How does a nanobody grip a surface where greasy side chains sit among polar and charged ones? The site on this target, a PAC domain-containing protein, spans helices, strands and a loop. A binder has to cover its nonpolar parts without leaving buried polar groups short of partners. All structures and binding effects described here are computed, and none has been measured.

Target sequence: MLENISLEETLVGYYTWNIGQNLIYLDAVAARLREFSAEKAACGIPVEDFIAQIESGSRARVAKAVYNSLTNGVFYDQEYRIQLKSGGFRWLRTTGRVLLDSDQLPIMAMGTVRDVSAGKILLM

Starting nanobody (VHH): EVQLQASGGGLVQAGGSLRLSCAASRSIYNYFGMGWYRQAPGKQRELVASIFIGNSTEYPDSVKGRFAISRDNAENTVYLQMNSLKPEDTAVYYCNTGSRRRGDFWGQGTQVTVSS

A model of the two together, with the target as the first chain:
């Protein structure tokens, strides 16, 4: 107990991004973490809606990281705060990799999201 | 094969304006970050505008406040609005994603000449 984060804080959400259609699909954990309904998560969410959740001071940094991943193949790994509709904020760590077509253009990305808020408190 | 094609250059007097266009061959480019670059004779190519997902933009100090990048996803086109042009803005202008995976695909640029 003393050394461990609760099981709920270690839960990992998964996403896939159809880049050509600009639709991100979330599993139940990822949808809960980002406060999207199960219907939206299943139908797909444009990436701009994810950027809009991010605290405004971090949006440019995250957008550049997405750019680097899509254009240069850099592994995506970002931490940022989102503002919750339920009140307050949540620290997320999101990772991702890009799948390329035969012309070396990105067609899909996939990765993880997890709540890292407890880690931020502990490090204080 | 040509993926991105810059156009709209020309001759303009100092203080004037010009709008460049970058046509993308595939709609996938609507979701990339895009950059405008320029190269004057005897100088290295330099970035002059970037636009990212979510439409955040960046500019070097040399053009900040004078140049504006934008895009029209319905037309698969990125624009560079250049205002208050100066003779030192004379260069060949290129658009590119900056992807190292495809190499530096620079294609033909578009010449911008600013006369005093």

Numbering runs sequentially along each chain, not by an antibody scheme. At the start, the binder's CDR1 lies against target I19, G20, N22, L70, L105 and P106. CDR2 meets W17, V47 and the helix bearing K64 and Y67, while CDR3 reaches Y67, T71, N72 and L100. Substitutions are always in the binder, and each round is compared with the reference, the best design so far.

## Round 1

Suppose someone swaps in Y29N+S99T. Is that an upgrade for binding?

Result: No, a predicted downgrade. In the reference, Y29 rests on target L105, and S99 hydrogen-bonds to the backbone of target T71. The variant has no reliable pose. Losing the ring or adding a branch beside that hydrogen bond could be responsible.

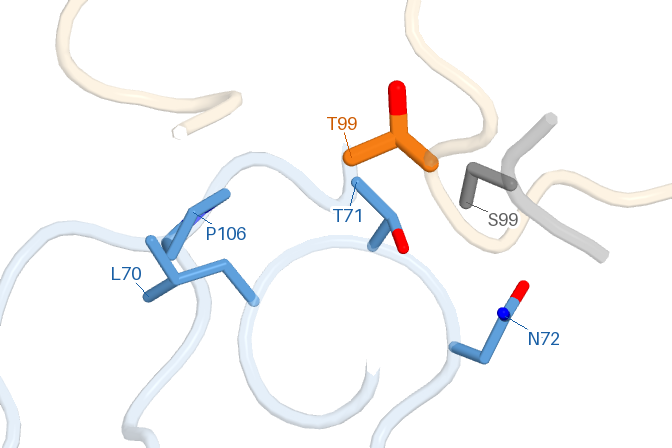
S99T overlaid on the reference pose near target L70, T71, N72 and P106, with the old side chain gray, the new one orange and target residues blue. Here and below, any dashes link polar atoms that lie close in one sampled model; the description keeps to bonds found in a majority of the models.

## Round 2

Where does Y29L+G33S+S99G belong: stronger binder, weaker binder, or no change?

Result: No real change is predicted. The pose shifts. L29 lies on target Y67, L70 and T71 instead of L105, and S33 presses against Y67, which glycine only grazed. G99 hydrogen-bonds to Y67 through its backbone, replacing serine's bond to T71. Binder F32 leaves target L105 and gains W17, V47 and V66. Gains and losses seem to cancel.

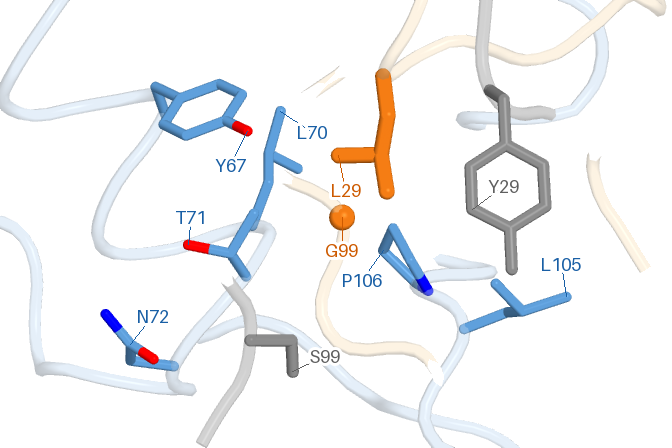
Y29L and S99G beside target Y67, L70, T71 and L105.

## Round 3

Is T97N+R102E something I'd regret ordering, binding-wise?

Result: Not really; predicted binding is about the same. N97 lacks the backbone hydrogen bond that T97 makes to target Y67. R102 only brushes target D103 and Q104, and E102 makes no lasting contact. Some packing elsewhere also goes, so the contacts do not explain the tie.

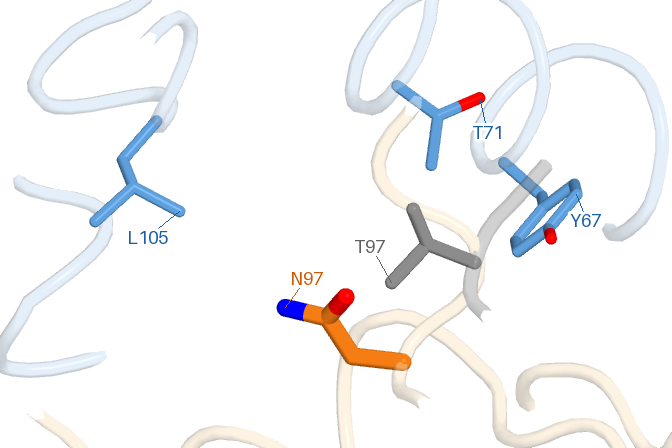
T97N beside target Y67, T71 and L105.

## Round 4

Would swapping in I28T+R101Y be an upgrade for binding?

Result: Yes, a predicted upgrade. Where R101 packs only on target L100, Y101 also covers T71, N72, G73 and Q104 and hydrogen-bonds to the G73 backbone. A broad ring with a polar tip plausibly suits this mixed surface. Position 28 trades target I19 and G20 for P106, and binder R100 gains a backbone hydrogen bond with target T71. Neither substitution can take sole credit; both enter the new reference.

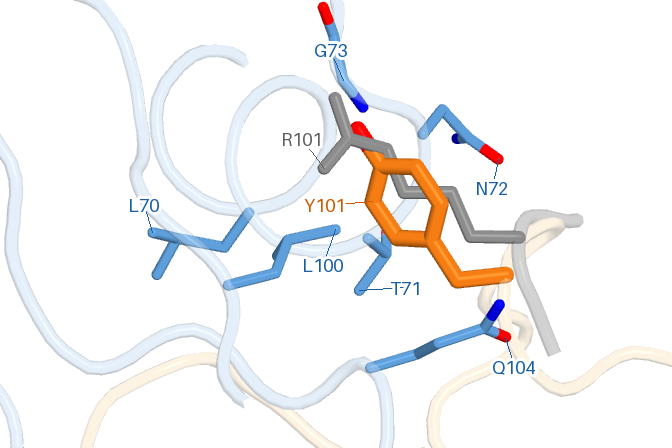
R101Y beside target T71, N72, G73, L100 and Q104.

## Round 5

Sort F52Y+G98I+Y101E: stronger binder, weaker binder, or no change?

Result: A much weaker binder, by prediction, with no dependable pose. In the reference, F52 lies on target A63, K64 and Y67, and G98 skims Y67, T71 and N72. An added hydroxyl at 52 or bulk at 98 may crowd that helix, while glutamate gives up the broad ring at 101.

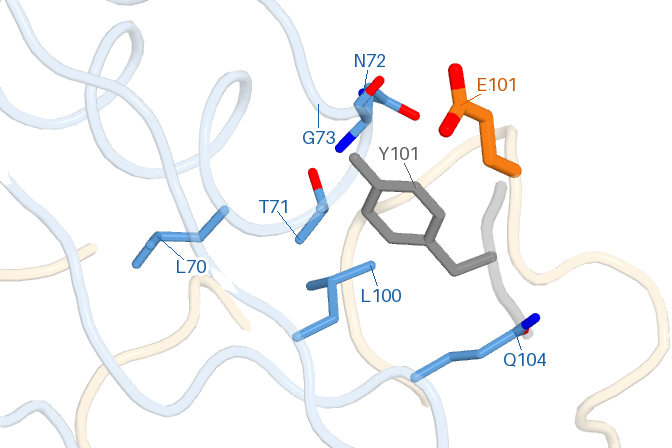
Y101E overlaid on the reference pose near target T71, N72, G73 and L100.

## Round 6

Would I regret ordering E58D+R102G?

Result: Probably; predicted binding gets worse. D58 keeps the salt bridge to target K64 but loses glutamate's packing against it. In this reference, R102 hydrogen-bonds to the backbone of target D103 and leans on L105, whereas G102 merely grazes Q104. Either loss could contribute.

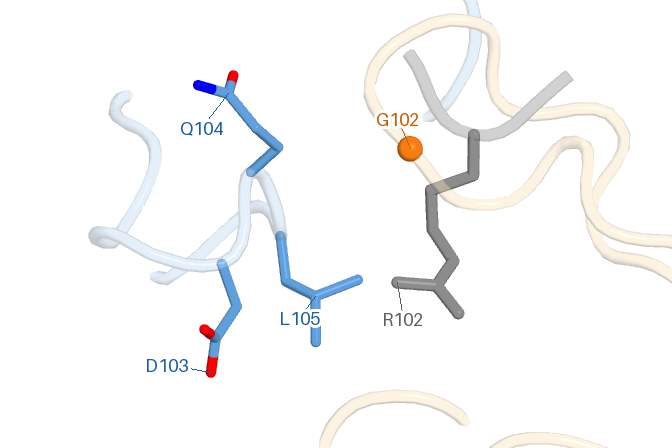
R102G beside target D103, Q104 and L105.

## Round 7

Suppose F52V+Y101L goes in. Is that an upgrade?

Result: No, a large predicted downgrade, and the pose becomes uncertain. Both replacements are hydrophobic, but valine has less reach across target A63, K64 and Y67, and leucine has no hydroxyl to offer target G73. Greasiness alone appears insufficient for at least one position.

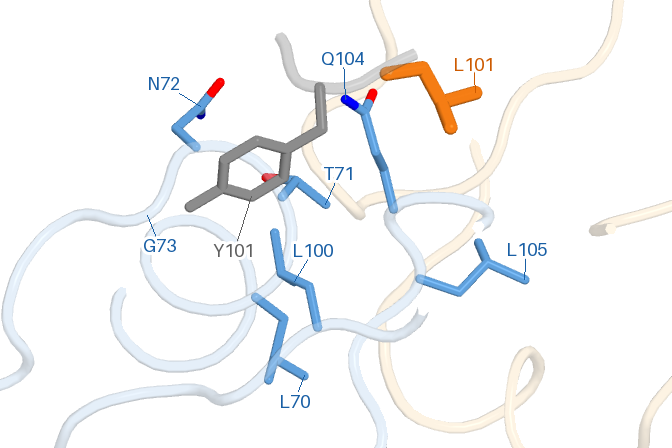
Y101L overlaid on the reference pose near target T71, G73, L100 and Q104.

## Round 8

Which bin takes R26V+F52Q: stronger, weaker, or no change?

Result: Much weaker, as modelled, without a credible pose. The reference's R26 forms salt bridges with target D101 and D103, which valine cannot do. Glutamine at 52 puts a polar amide where a ring covers the target helix. Their effects cannot be separated here.

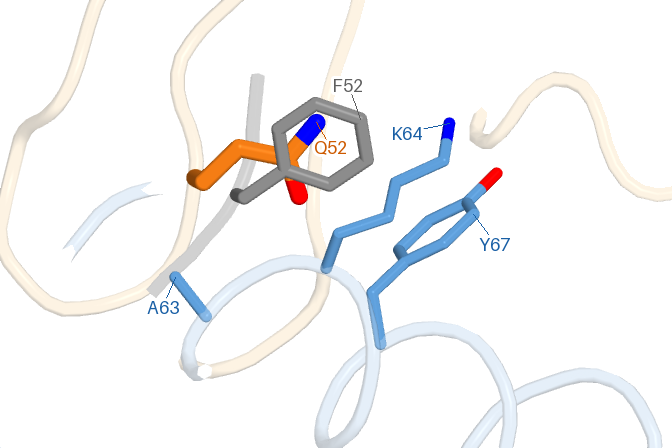
F52Q beside target A63, K64 and Y67.

## Round 9

Is F52Q+S99Y an order I'd regret?

Result: Probably; predicted binding gets far worse, and no clear pose emerges. The ring against target Y67 is removed, and a large side chain replaces the serine bonded to target T71. F52Q is shared with round 8, which casts suspicion on it and leaves tyrosine at 99 unjudged.

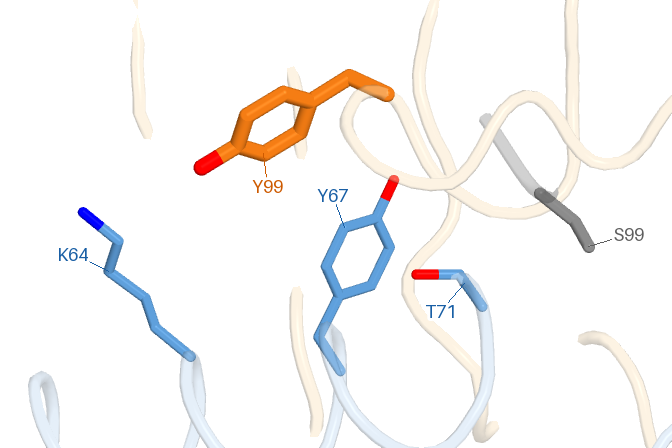
S99Y overlaid on the reference pose near target K64, Y67 and T71.

## Round 10

If someone swaps in E58W+S99R, does binding get an upgrade?

Result: No, a steep predicted downgrade, with no trustworthy pose. Tryptophan cannot keep the salt bridge between E58 and target K64. Arginine brings a long, charged chain to serine's spot beside target T71. Either could upset the fit.

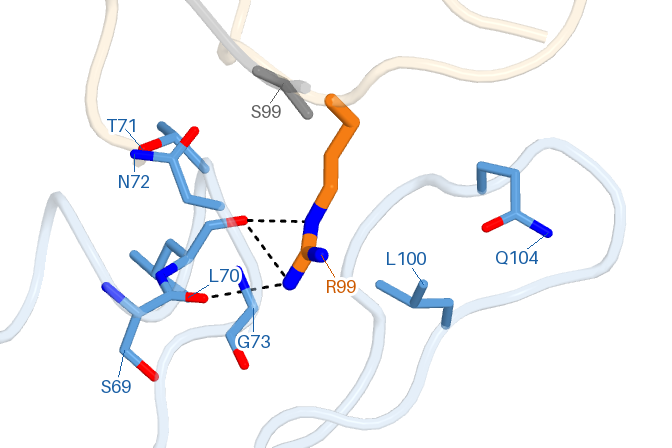
S99R beside target L70, T71, N72 and Q104.

## Round 11

Sort F32Y+E58D+S99Y into a bin: stronger, weaker, or no change.

Result: A much stronger predicted binder. F32 packs on target L70, L105 and P106; Y32 keeps L70, reaches W17, I19, N22 and V47, and hydrogen-bonds to the I19 backbone. Y99 gives up serine's hydrogen bond but covers target L70, T71 and P106. The rings look complementary, with one taking up P106 as the other leaves it. D58 retains the salt bridge to target K64.

Elsewhere, binder T28 gains a hydrogen bond to the target G20 backbone and Y29 gains target I19, while R26 loses its salt bridges. All three substitutions carry into the new reference. E58D and S99Y each appeared in a losing variant earlier, a reminder that an outcome belongs to the whole combination.

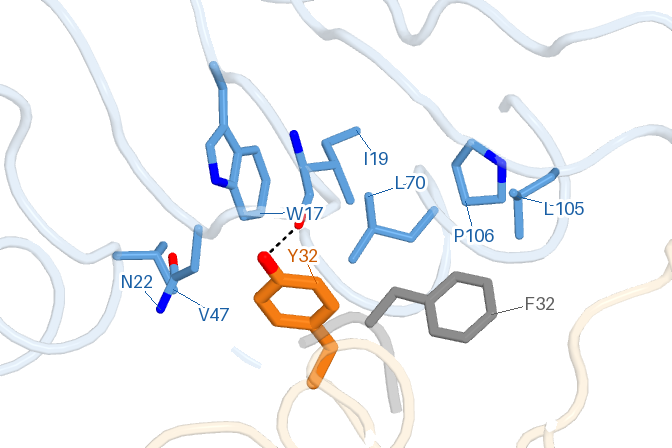
F32Y beside target W17, I19, N22, V47 and L70.

## Round 12

Binding-wise, would I regret D58Y+R100L+Y101F?

Result: Probably; computed binding falls sharply and the pose is unresolved. Y58 forfeits the charge pairing with target K64. Binder R100 has only light contact with the target, while Y101, now against target D103, Q104 and L105, loses its hydroxyl. As in round 10, the missing acid is one plausible cause.

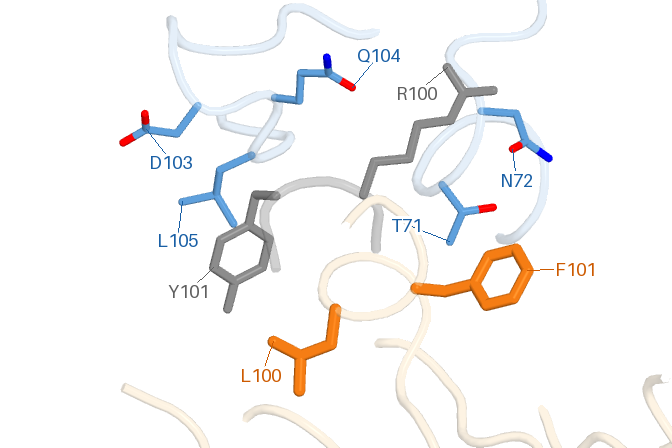
Y101F and R100L overlaid on the reference pose near target T71, N72, D103, Q104 and L105.

## Round 13

Suppose the swap is F52Q+S56V. An upgrade?

Result: No, a large predicted downgrade, with no convincing pose. Valine adds a branch where S56 touches target A60, and glutamine again displaces the ring on target A63, K64 and Y67. F52Q has now fared badly with different partners, suggesting that this patch prefers a nonpolar face.

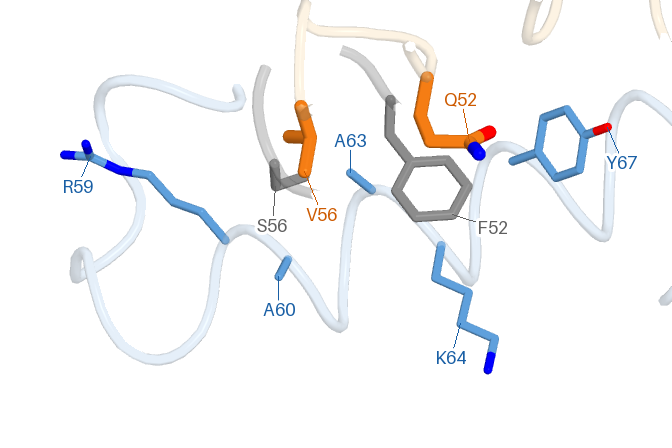
F52Q and S56V beside target A60, A63, K64 and Y67.

## Round 14

Is T28I+Y29F+Y101R a stronger binder, a weaker one, or no change?

Result: Much weaker, the prediction says. T28 hydrogen-bonds to the backbone of target G20, and Y29 to that of P106 while packing on I19, G20 and L105. Neither I28 nor F29 holds a stable contact, and R101 retains only target Q104. Every replacement removes a hydroxyl; those at 28 and 29 may help anchor CDR1 in this pose.

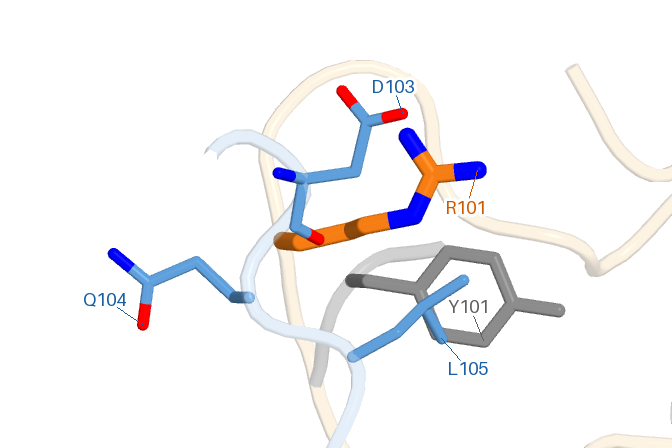
Y101R beside target D103, Q104 and L105.

## Round 15

Would ordering Y29K+M34D be cause for regret?

Result: Probably; predicted binding drops a long way, leaving no reliable pose. Lysine puts a charge where Y29 lies among nonpolar target I19, L105 and P106. M34 hardly meets the target, but this position usually points into a nanobody's core, so aspartate may disturb the fold.

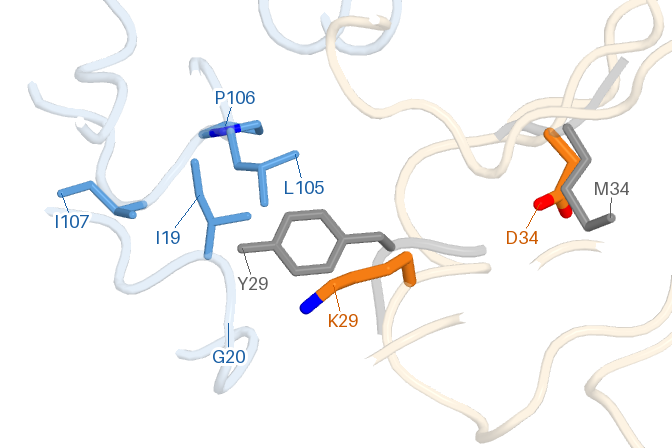
Y29K and M34D with target I19, G20, L105 and P106.

## Round 16

Say someone swaps in Y29L+G33N+T97F. Is binding upgraded?

Result: No, a major predicted downgrade, and the pose is uncertain. Leucine lacks Y29's hydroxyl for bonding to target P106. N33 and F97 add bulk near target Y67, which G33 skims and the T97 backbone hydrogen-bonds to. Y29L was tolerated in round 2's shifted pose, so its companions or the changed setting may matter.

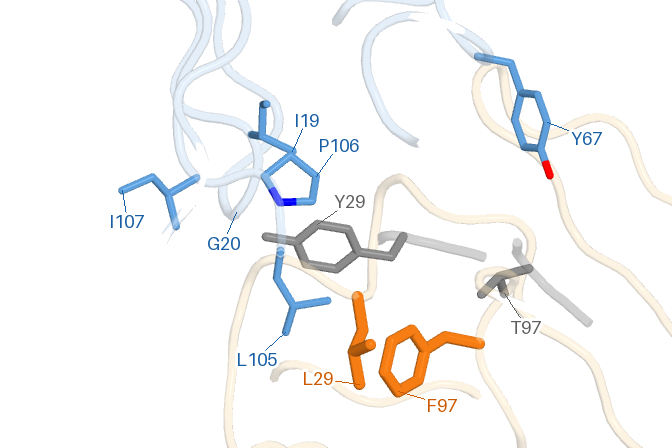
Y29L and T97F beside target I19, Y67, L105 and P106.

## Round 17

Where does Y32L+F52E+D58N fall: stronger, weaker, or no change?

Result: Much weaker by computation, with no dependable pose. L32 lacks the ring and hydroxyl that engage target I19, E52 puts charge on the patch around target A63 and Y67, and N58 cannot form a salt bridge with target K64. Any of these could be costly.

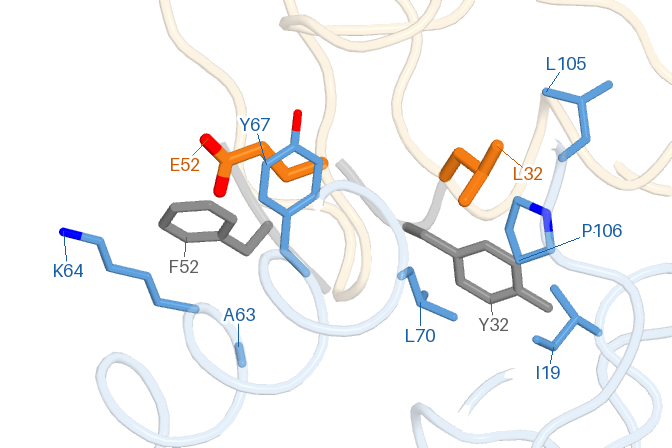
Y32L and F52E beside target I19, A63, K64, Y67 and L70.

## Round 18

Is Y32N+Y99W something I'd regret ordering?

Result: Probably; predicted binding is far worse, and no firm pose appears. Asparagine can hydrogen-bond but is probably too short to span target W17, I19, V47 and L70 as Y32 does. Tryptophan may be too wide for Y99's place on target L70, T71 and P106.

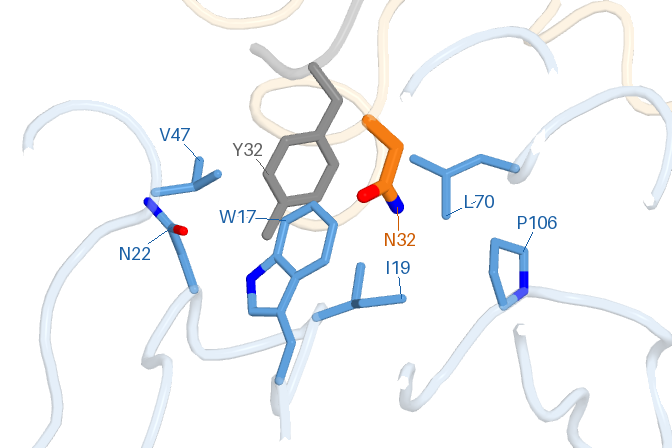
Y32N beside target W17, I19, V47 and L70.

## Round 19

Suppose someone swaps in Y32F+I53T+T97S. Would that be an upgrade?

Result: No, a large predicted downgrade, without a credible pose. F32 has no hydroxyl for the target I19 backbone, and T53 offers less nonpolar surface to target V47 and E48. T97 bonds to target Y67 through its backbone, which serine could in principle preserve, so the other substitutions are likelier suspects.

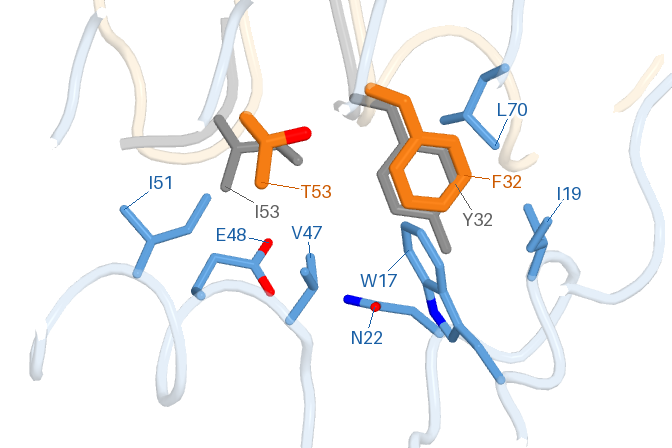
Y32F and I53T beside target W17, I19, V47 and E48.

## What this target wants

The best design comes from round 11 and carries I28T+F32Y+E58D+S99Y+R101Y. It is predicted to bind far better than the start, with moderate confidence in its modelled interface.

Final sequence: EVQLQASGGGLVQAGGSLRLSCAASRSTYNYYGMGWYRQAPGKQRELVASIFIGNSTDYPDSVKGRFAISRDNAENTVYLQMNSLKPEDTAVYYCNTGYRYRGDFWGQGTQVTVSS

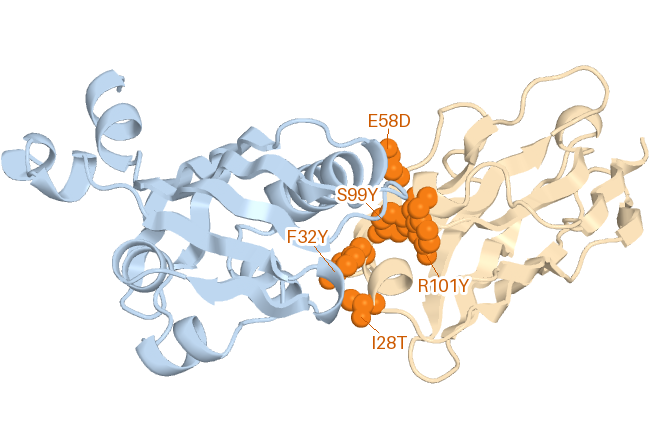
The final complex, with the target pale blue, the binder pale orange and side chains that differ from the start as orange spheres.

The predictions favor aromatic coverage combined with hydrogen bonds to the target's backbone. In CDR1, that means T28 bonded to target G20, Y29 to P106 and Y32 to I19, with the rings covering nearby nonpolar side chains. In CDR2, they favor phenylalanine at 52 against target A63, K64 and Y67, isoleucine at 53 against V47, and an acid at 58 paired with K64. In CDR3, they favor Y99 over target L70, T71 and P106 and Y101 along D103 to L105, with the T97 backbone bonded to Y67.

The predictions discourage replacing F52, removing the acid at 58, stripping the CDR1 hydroxyls, or trading the tyrosines for small or charged residues. Extra bulk at 33, 97 or 98, close to target Y67, also looks risky. Because every round changes several residues at once, each of these preferences remains an inference.